# Designing a minibinder against a UPF0102 protein

The target is UPF0102 protein SAMN02745131_00547, from Chitinophagaceae.

Target sequence: MAQHIELGKQGEQLAVNWLVDKGYAILHRNWRFGKYELDIIAIKDGLLHIVEVKVRSSTQFGFPEENVSKKKFNSIKLGAEEFLFQHPEFHNIQFDILSINIVNGTENEFFFIEDVFL

Starting binder sequence: SPFARADREAYRAVKAAYDAVSGDVPKNSKSVIRALRELKRASGLSSDFRRLVARLLSGLERGEPVPHGDLDLLRLALRHAVKRGEQVVAEN

Computed backbone of the complex, before any changes:
């Protein structure tokens, strides 16, 4: 239980570092409004990105897979719409997914999926 | 995106792979293994996507349990690629 929470926090920091190294500026971490949560909101080349962070570990077992992605994506879409409503200086937002495989804590593997349709 | 531009042959391989992995994936599923072999041979895959496909395929060929995270990521990447390919076809 506590180890799972620490992997999530470790994953978020790894994602931020990776994005900054790629030229992204981080605007928000764990942006929340009502029921909506957005992992990372970043900007690069004038384009706003919502980056969902997914963490994998060689020791992770038993995660449910079915139906979670559809519900999660709809929640992210609604959260993104709310963020744009609150911040009219932004007109477009792109949804990306950054998957991080934490291998024995020594080498991390990053897989970045850009411009995901929700 | 796993594919920078849609190719009809690559789209068919992507669609077949997505259909094969959308349901349950047993350890020794011959149909999933076949679909992933065809996907791995498709042109235009990014190196990251090719590596993910190869890792999952290797485990399946050895009858090993499929890591849930890798499978979930593959499904997501394939769903995304299918949606982009469908949009391109629909616009013609």

All structures and binding effects here are computed predictions that have not been tested experimentally.

## 1. Positions 71, 79 and 80

Problem: Do Leu71 to Phe, Arg79 to Phe and His80 to Ser, all in the binder's helix 4, leave binding intact?

Solution: Yes, predicted binding is essentially untouched, so the starting design stays. Phe71 finds target Phe63 and Pro64, while Phe79 trades a glancing contact with target Phe117 for packing against target Lys70. Ser80 hydrogen-bonds to the backbone of target Phe117, whereas His80 bonded to that of Glu114 and Asp115. The binder shifts and loses some packing elsewhere, which may offset the gains.

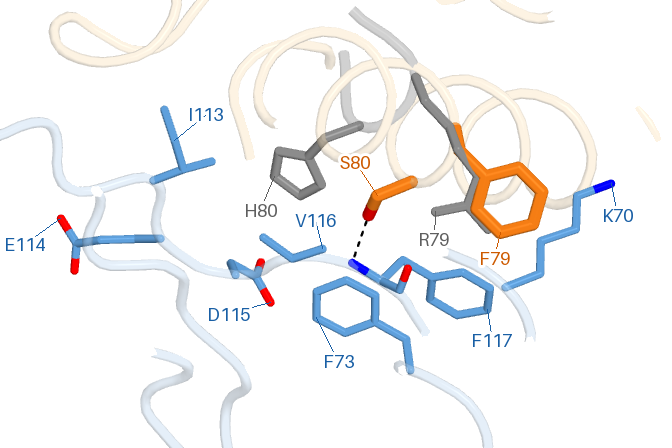
His80 to Ser and Arg79 to Phe near target Lys70, Val116 and Phe117, with old side chains gray, new ones orange and target residues blue. Here and below, any dashes link polar atoms that lie close in one sampled model; the description keeps to bonds found in a majority of the models.

## 2. Positions 49, 72 and 80

Problem: Would a mutant with Phe49 to Met, Asp72 to Gln and His80 to Ser be a stronger or a weaker candidate?

Solution: Stronger, the prediction suggests, and all three mutations are kept. In helix 3, Met49 gives up the old contact with target Phe111, but nearby Asp48 and Arg51 gain hydrogen bonds to the target's strand backbone. Gln72 reaches target Phe63, where Asp72 had no steady partner, and Ser80 again bonds to target Phe117. Backbone bonding may help, though no single mutation can take the credit.

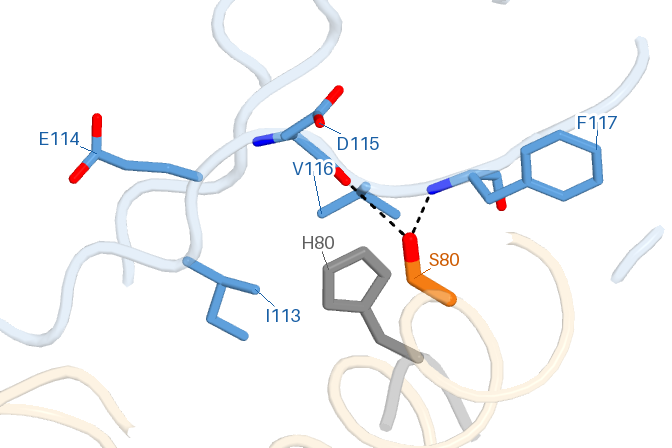
His80 to Ser beside target Ile113 through Phe117.

## 3. Positions 55, 73 and 79

Problem: What happens to binding if we go with Arg55 to Gln, Leu73 to Ile and Arg79 to Gln?

Solution: Predicted binding gets weaker than in the best design so far, and no reliable pose emerges. Arg55 had formed a salt bridge with target Glu109, which neutral glutamine cannot do. Leu73 had rested on target Phe63, Ser99 and Ile113, and Arg79 had bonded to the backbone of target Phe117. Any of these could matter.

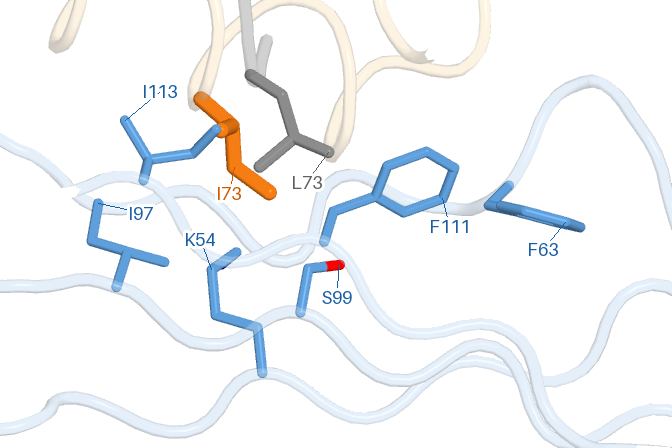
Leu73 to Ile among target Phe63, Ser99, Phe111 and Ile113.

## 4. Position 51

Problem: Does Arg51 to Ser leave binding intact?

Solution: No, it impairs predicted binding and leaves the placement uncertain. From helix 3, Arg51 had hydrogen-bonded to the backbone of target Phe110. Serine is probably too short to span that gap.

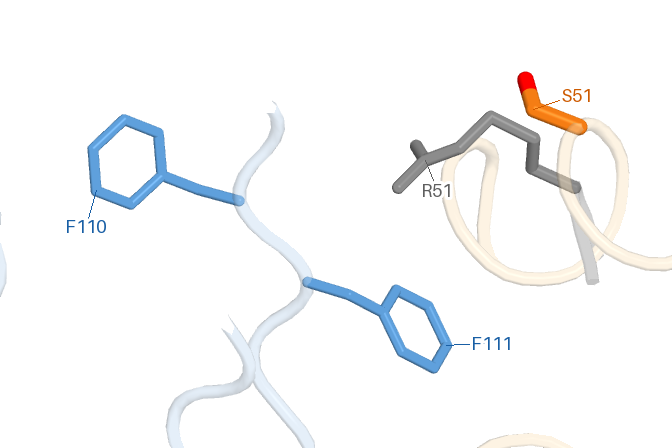
Arg51 to Ser beside target Phe110 and Phe111.

## 5. Positions 48 and 87

Problem: Do Asp48 to Ala and Gln87 to Arg make a stronger or a weaker candidate?

Solution: Weaker, it seems, and the model settles on no clear arrangement. Asp48 had touched target Phe111 and bonded to the backbone of target Phe112, a bond alanine's side chain cannot make. Gln87 had lain against target Phe117, so either mutation could be responsible.

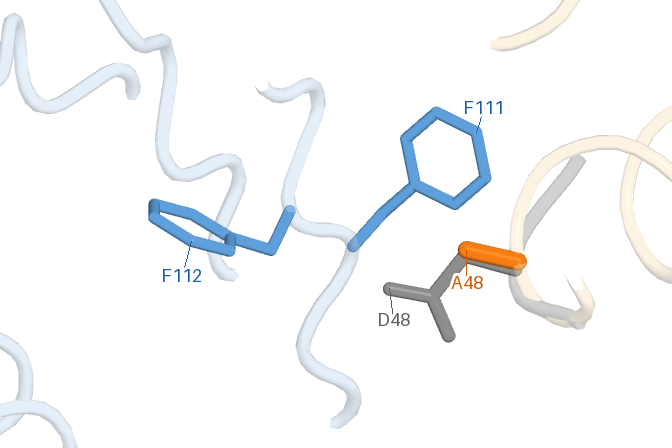
Asp48 to Ala, laid onto the earlier pose, near target Phe111 and Phe112.

## 6. Positions 55, 83 and 84

Problem: What happens if we go with Arg55 to Glu, Lys83 to Leu and Arg84 to Leu?

Solution: Binding is expected to weaken, and no dependable pose is found. The arginines had paired with target Glu109 and Asp115, respectively, while Lys83 leaned on target Phe117. Removing three positive charges and adding a negative one plausibly suits those acidic partners poorly.

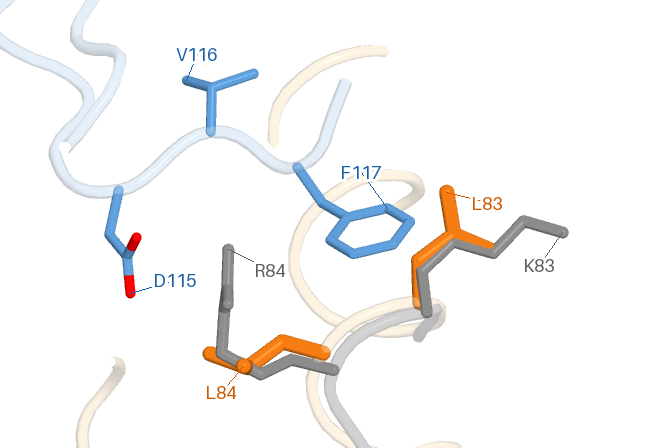
Arg84 to Leu and Lys83 to Leu, laid onto the earlier pose, near target Asp115, Val116 and Phe117.

## 7. Positions 55, 73 and 76

Problem: Do Arg55 to His, Leu73 to Arg and Leu76 to Val leave binding intact?

Solution: No, predicted binding suffers badly, with no trustworthy pose. Arg73 would bring charge to a largely nonpolar patch, and valine may be too short to replace Leu76 against target Phe73, Ile97 and Val116. His55 probably also forfeits the salt bridge to target Glu109.

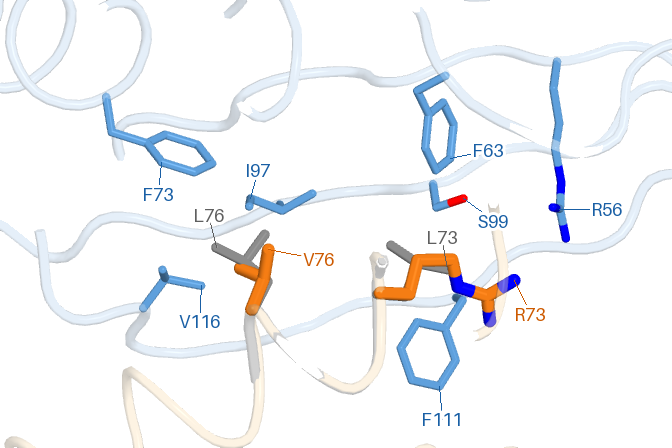
Leu73 to Arg and Leu76 to Val, laid onto the earlier pose, near target Phe63, Phe73, Ile97 and Val116.

## 8. Position 76

Problem: Would the Leu76 to Ile mutant be a stronger or a weaker candidate?

Solution: Stronger, according to the model, and Ile76 is carried forward. It keeps target Phe73 and Ile97 but lets go of Val116, while binder His68 gains target Phe63. Isoleucine branches closer to the backbone and may fit this hydrophobic patch better, although the contacts alone do not explain the gain.

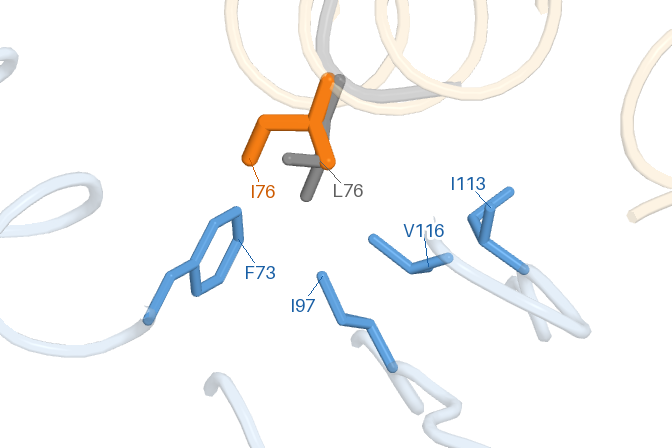
Leu76 to Ile among target Phe73, Ile97, Ile113 and Val116.

## 9. Positions 70, 72 and 84

Problem: What happens to binding with Asp70 to Glu, Gln72 to His and Arg84 to His?

Solution: Predicted binding improves, making this the best design so far. Glu70 preserves the salt bridge to target Arg56, despite approaching the like-charged target Glu109. His72 settles against target Glu66, which Gln72 only brushed. His84 replaces the salt bridge to target Asp115 with a hydrogen bond, and Ile76 regains target Val116. The mutations' separate contributions are unknown.

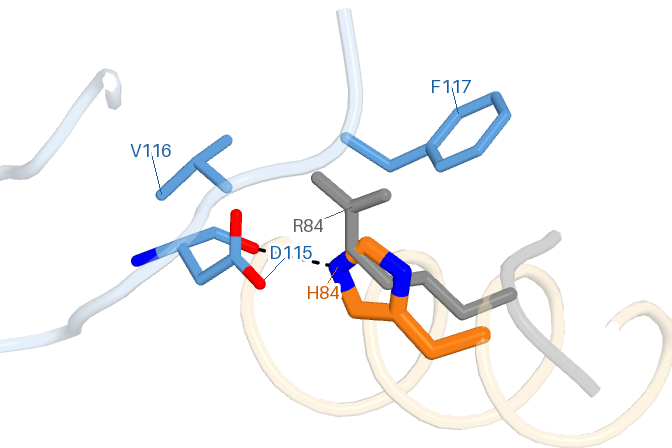
Arg84 to His beside target Asp115, Val116 and Phe117.

## 10. Positions 71, 72 and 84

Problem: Do Leu71 to Phe, His72 to Gln and His84 to Arg leave binding intact?

Solution: Yes, it is predicted to stay about the same, and the mutant is not kept. Phe71 gains target Phe63, position 72 moves from target Glu66 to Pro64, and Arg84 restores the salt bridge to target Asp115. As in the first mutant, extra contact around that target loop comes with no net gain.

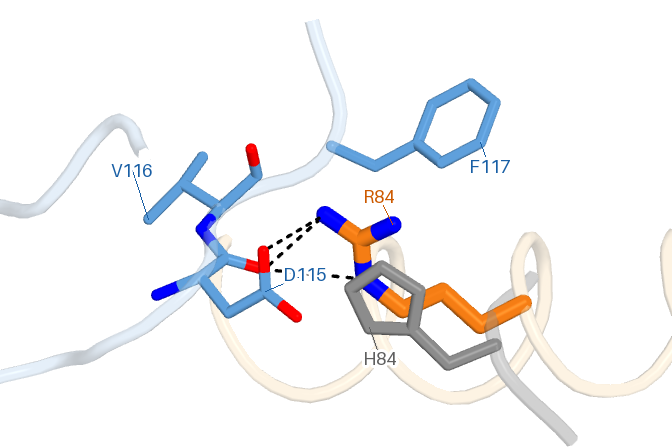
His84 to Arg beside target Asp115, Val116 and Phe117.

## 11. Position 1

Problem: Would Ser1 to Gln give a stronger or a weaker candidate?

Solution: Neither; the prediction is equivalent, so Ser1 stays. Neither side chain steadily touches the target from this terminal loop, which likely explains the indifference.

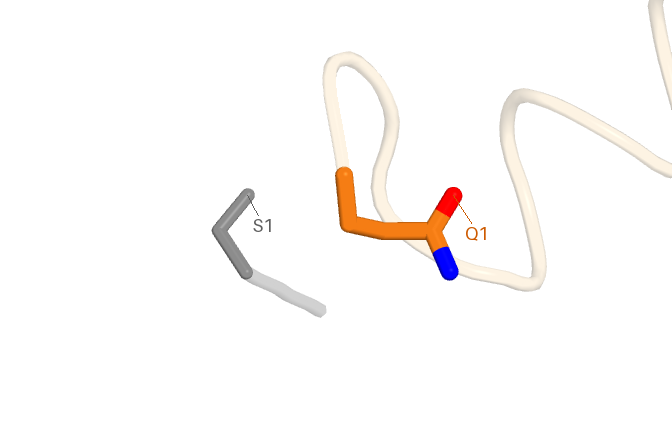
Ser1 to Gln, with the old binder laid onto the new pose and no target residue close enough to draw.

## 12. Positions 21 and 84

Problem: What happens if we go with Val21 to Leu and His84 to Arg?

Solution: Modeled binding improves, and both mutations are kept. Arg84 recovers the salt bridge to target Asp115, Asp48 regains its bond to target Phe112, and Leu73 picks up target Phe111. Position 21, in helix 1, has no steady target contact before or after. Since Arg84 also appeared in mutant 10 without a net gain, Leu21 may help indirectly, through the binder's own packing.

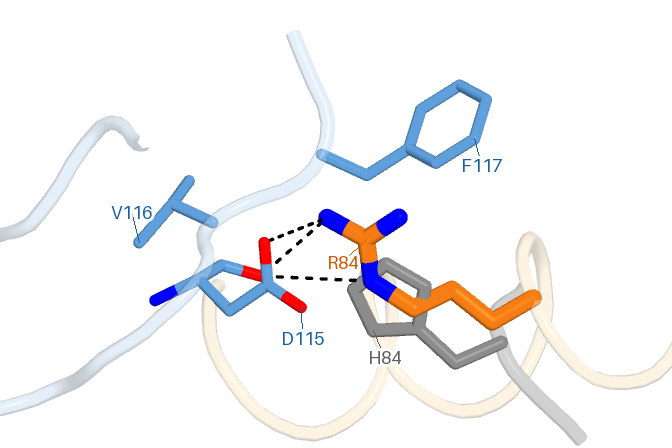
His84 to Arg next to target Asp115, Val116 and Phe117.

## 13. Position 84

Problem: Does Arg84 to Glu leave binding intact?

Solution: No, it severely impairs predicted binding. Glu84 still touches target Phe117, but the salt bridge and backbone bond to target Asp115 give way to two negative charges side by side. Ile76 and Arg79 also lose contacts. Repulsion is the likely cause, since both arginine and histidine were accommodated here.

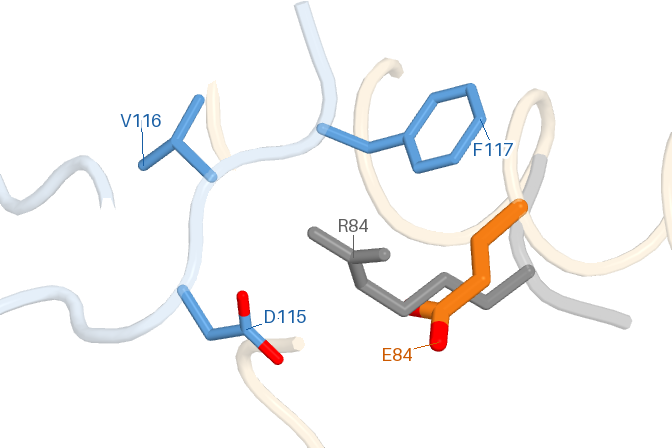
Arg84 to Glu beside target Asp115, Val116 and Phe117.

## 14. Positions 48, 62 and 73

Problem: Do Asp48 to Glu, Arg62 to Ser and Leu73 to Ile make a stronger or a weaker candidate?

Solution: Much weaker, the model suggests. Glu48 only grazes the target strand, losing the bond to Phe112 despite keeping its charge. Ile73 leaves target Phe111 for Lys54 and Ile113, while position 62 stays out of contact. Side-chain length and shape may matter at 48 and 73, but neither change is isolated.

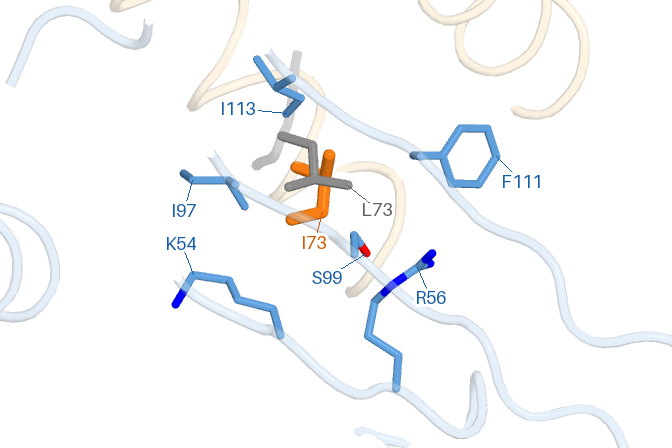
Leu73 to Ile among target Lys54, Ser99, Phe111 and Ile113.

## 15. Positions 76 and 80

Problem: What happens to binding with Ile76 to Leu and Ser80 to Thr?

Solution: Predicted binding gets far weaker. Leu76 loses target Ile97, and Thr80 loses serine's bond to the backbone of target Phe117, only skimming that loop. Threonine's extra methyl may be awkward here, though the return to leucine could account for the drop by itself.

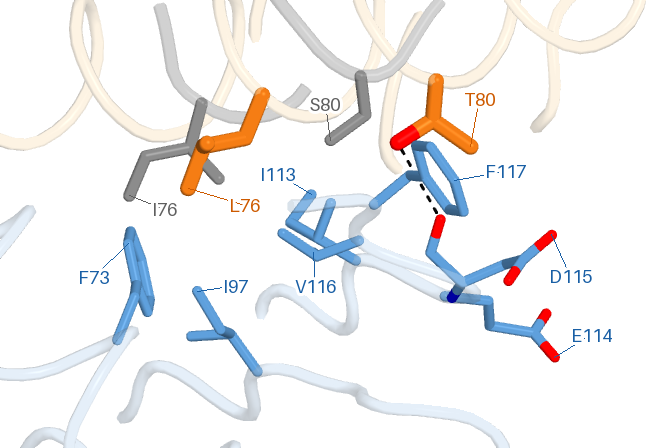
Ser80 to Thr and Ile76 to Leu near target Phe73, Ile97, Val116 and Phe117.

## 16. Positions 2 and 76

Problem: Do Pro2 to Ile and Ile76 to Leu leave binding intact?

Solution: No, predicted binding falls sharply. Position 2 makes no steady target contact either way, while Leu76 retains only target Phe73, losing Ile97 and Val116. Together with mutants 8 and 15, this points to a preference for isoleucine at 76.

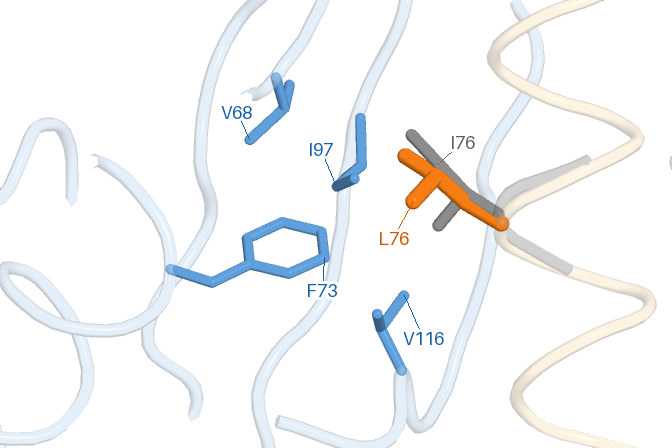
Ile76 to Leu among target Val68, Phe73, Ile97 and Val116.

## What this target wants

Mutant 12 is the best overall, with a confidently modeled interface and far better predicted binding than the start. It carries Val21 to Leu, Phe49 to Met, Asp70 to Glu, Asp72 to His, Leu76 to Ile and His80 to Ser.

Final binder sequence: SPFARADREAYRAVKAAYDALSGDVPKNSKSVIRALRELKRASGLSSDMRRLVARLLSGLERGEPVPHGELHLLRIALRSAVKRGEQVVAEN

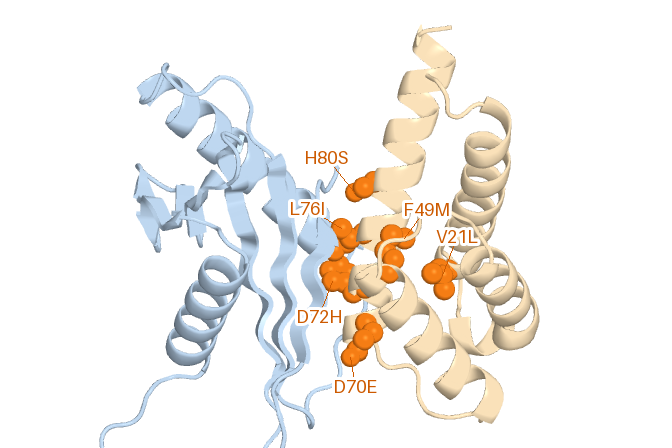
The final complex, with the target pale blue, the binder pale orange and side chains that differ from the start as orange spheres.

The predictions favor an interface carried by binder helices 3 and 4, with a hydrophobic center: Leu52 and Leu73 on target Phe111, and Ile76 on target Phe73, Ile97 and Val116. Around it, they favor polar side chains that reach the target's backbone: Asp48 to Phe112, Arg51 to Phe110, and Arg79 and a small Ser80 to Phe117. Complementary charges complete the surface, with Arg51 and Arg55 facing target Glu109, Glu70 facing target Arg56, and Arg84 facing target Asp115.

Single mutations give the firmest guidance: keep the long arginine at 51, prefer isoleucine to leucine at 76, and avoid negative charge at 84. More tentatively, the predictions disfavor replacing Asp48, Arg55 or Leu73, or putting threonine at 80, even when the substitution looks conservative.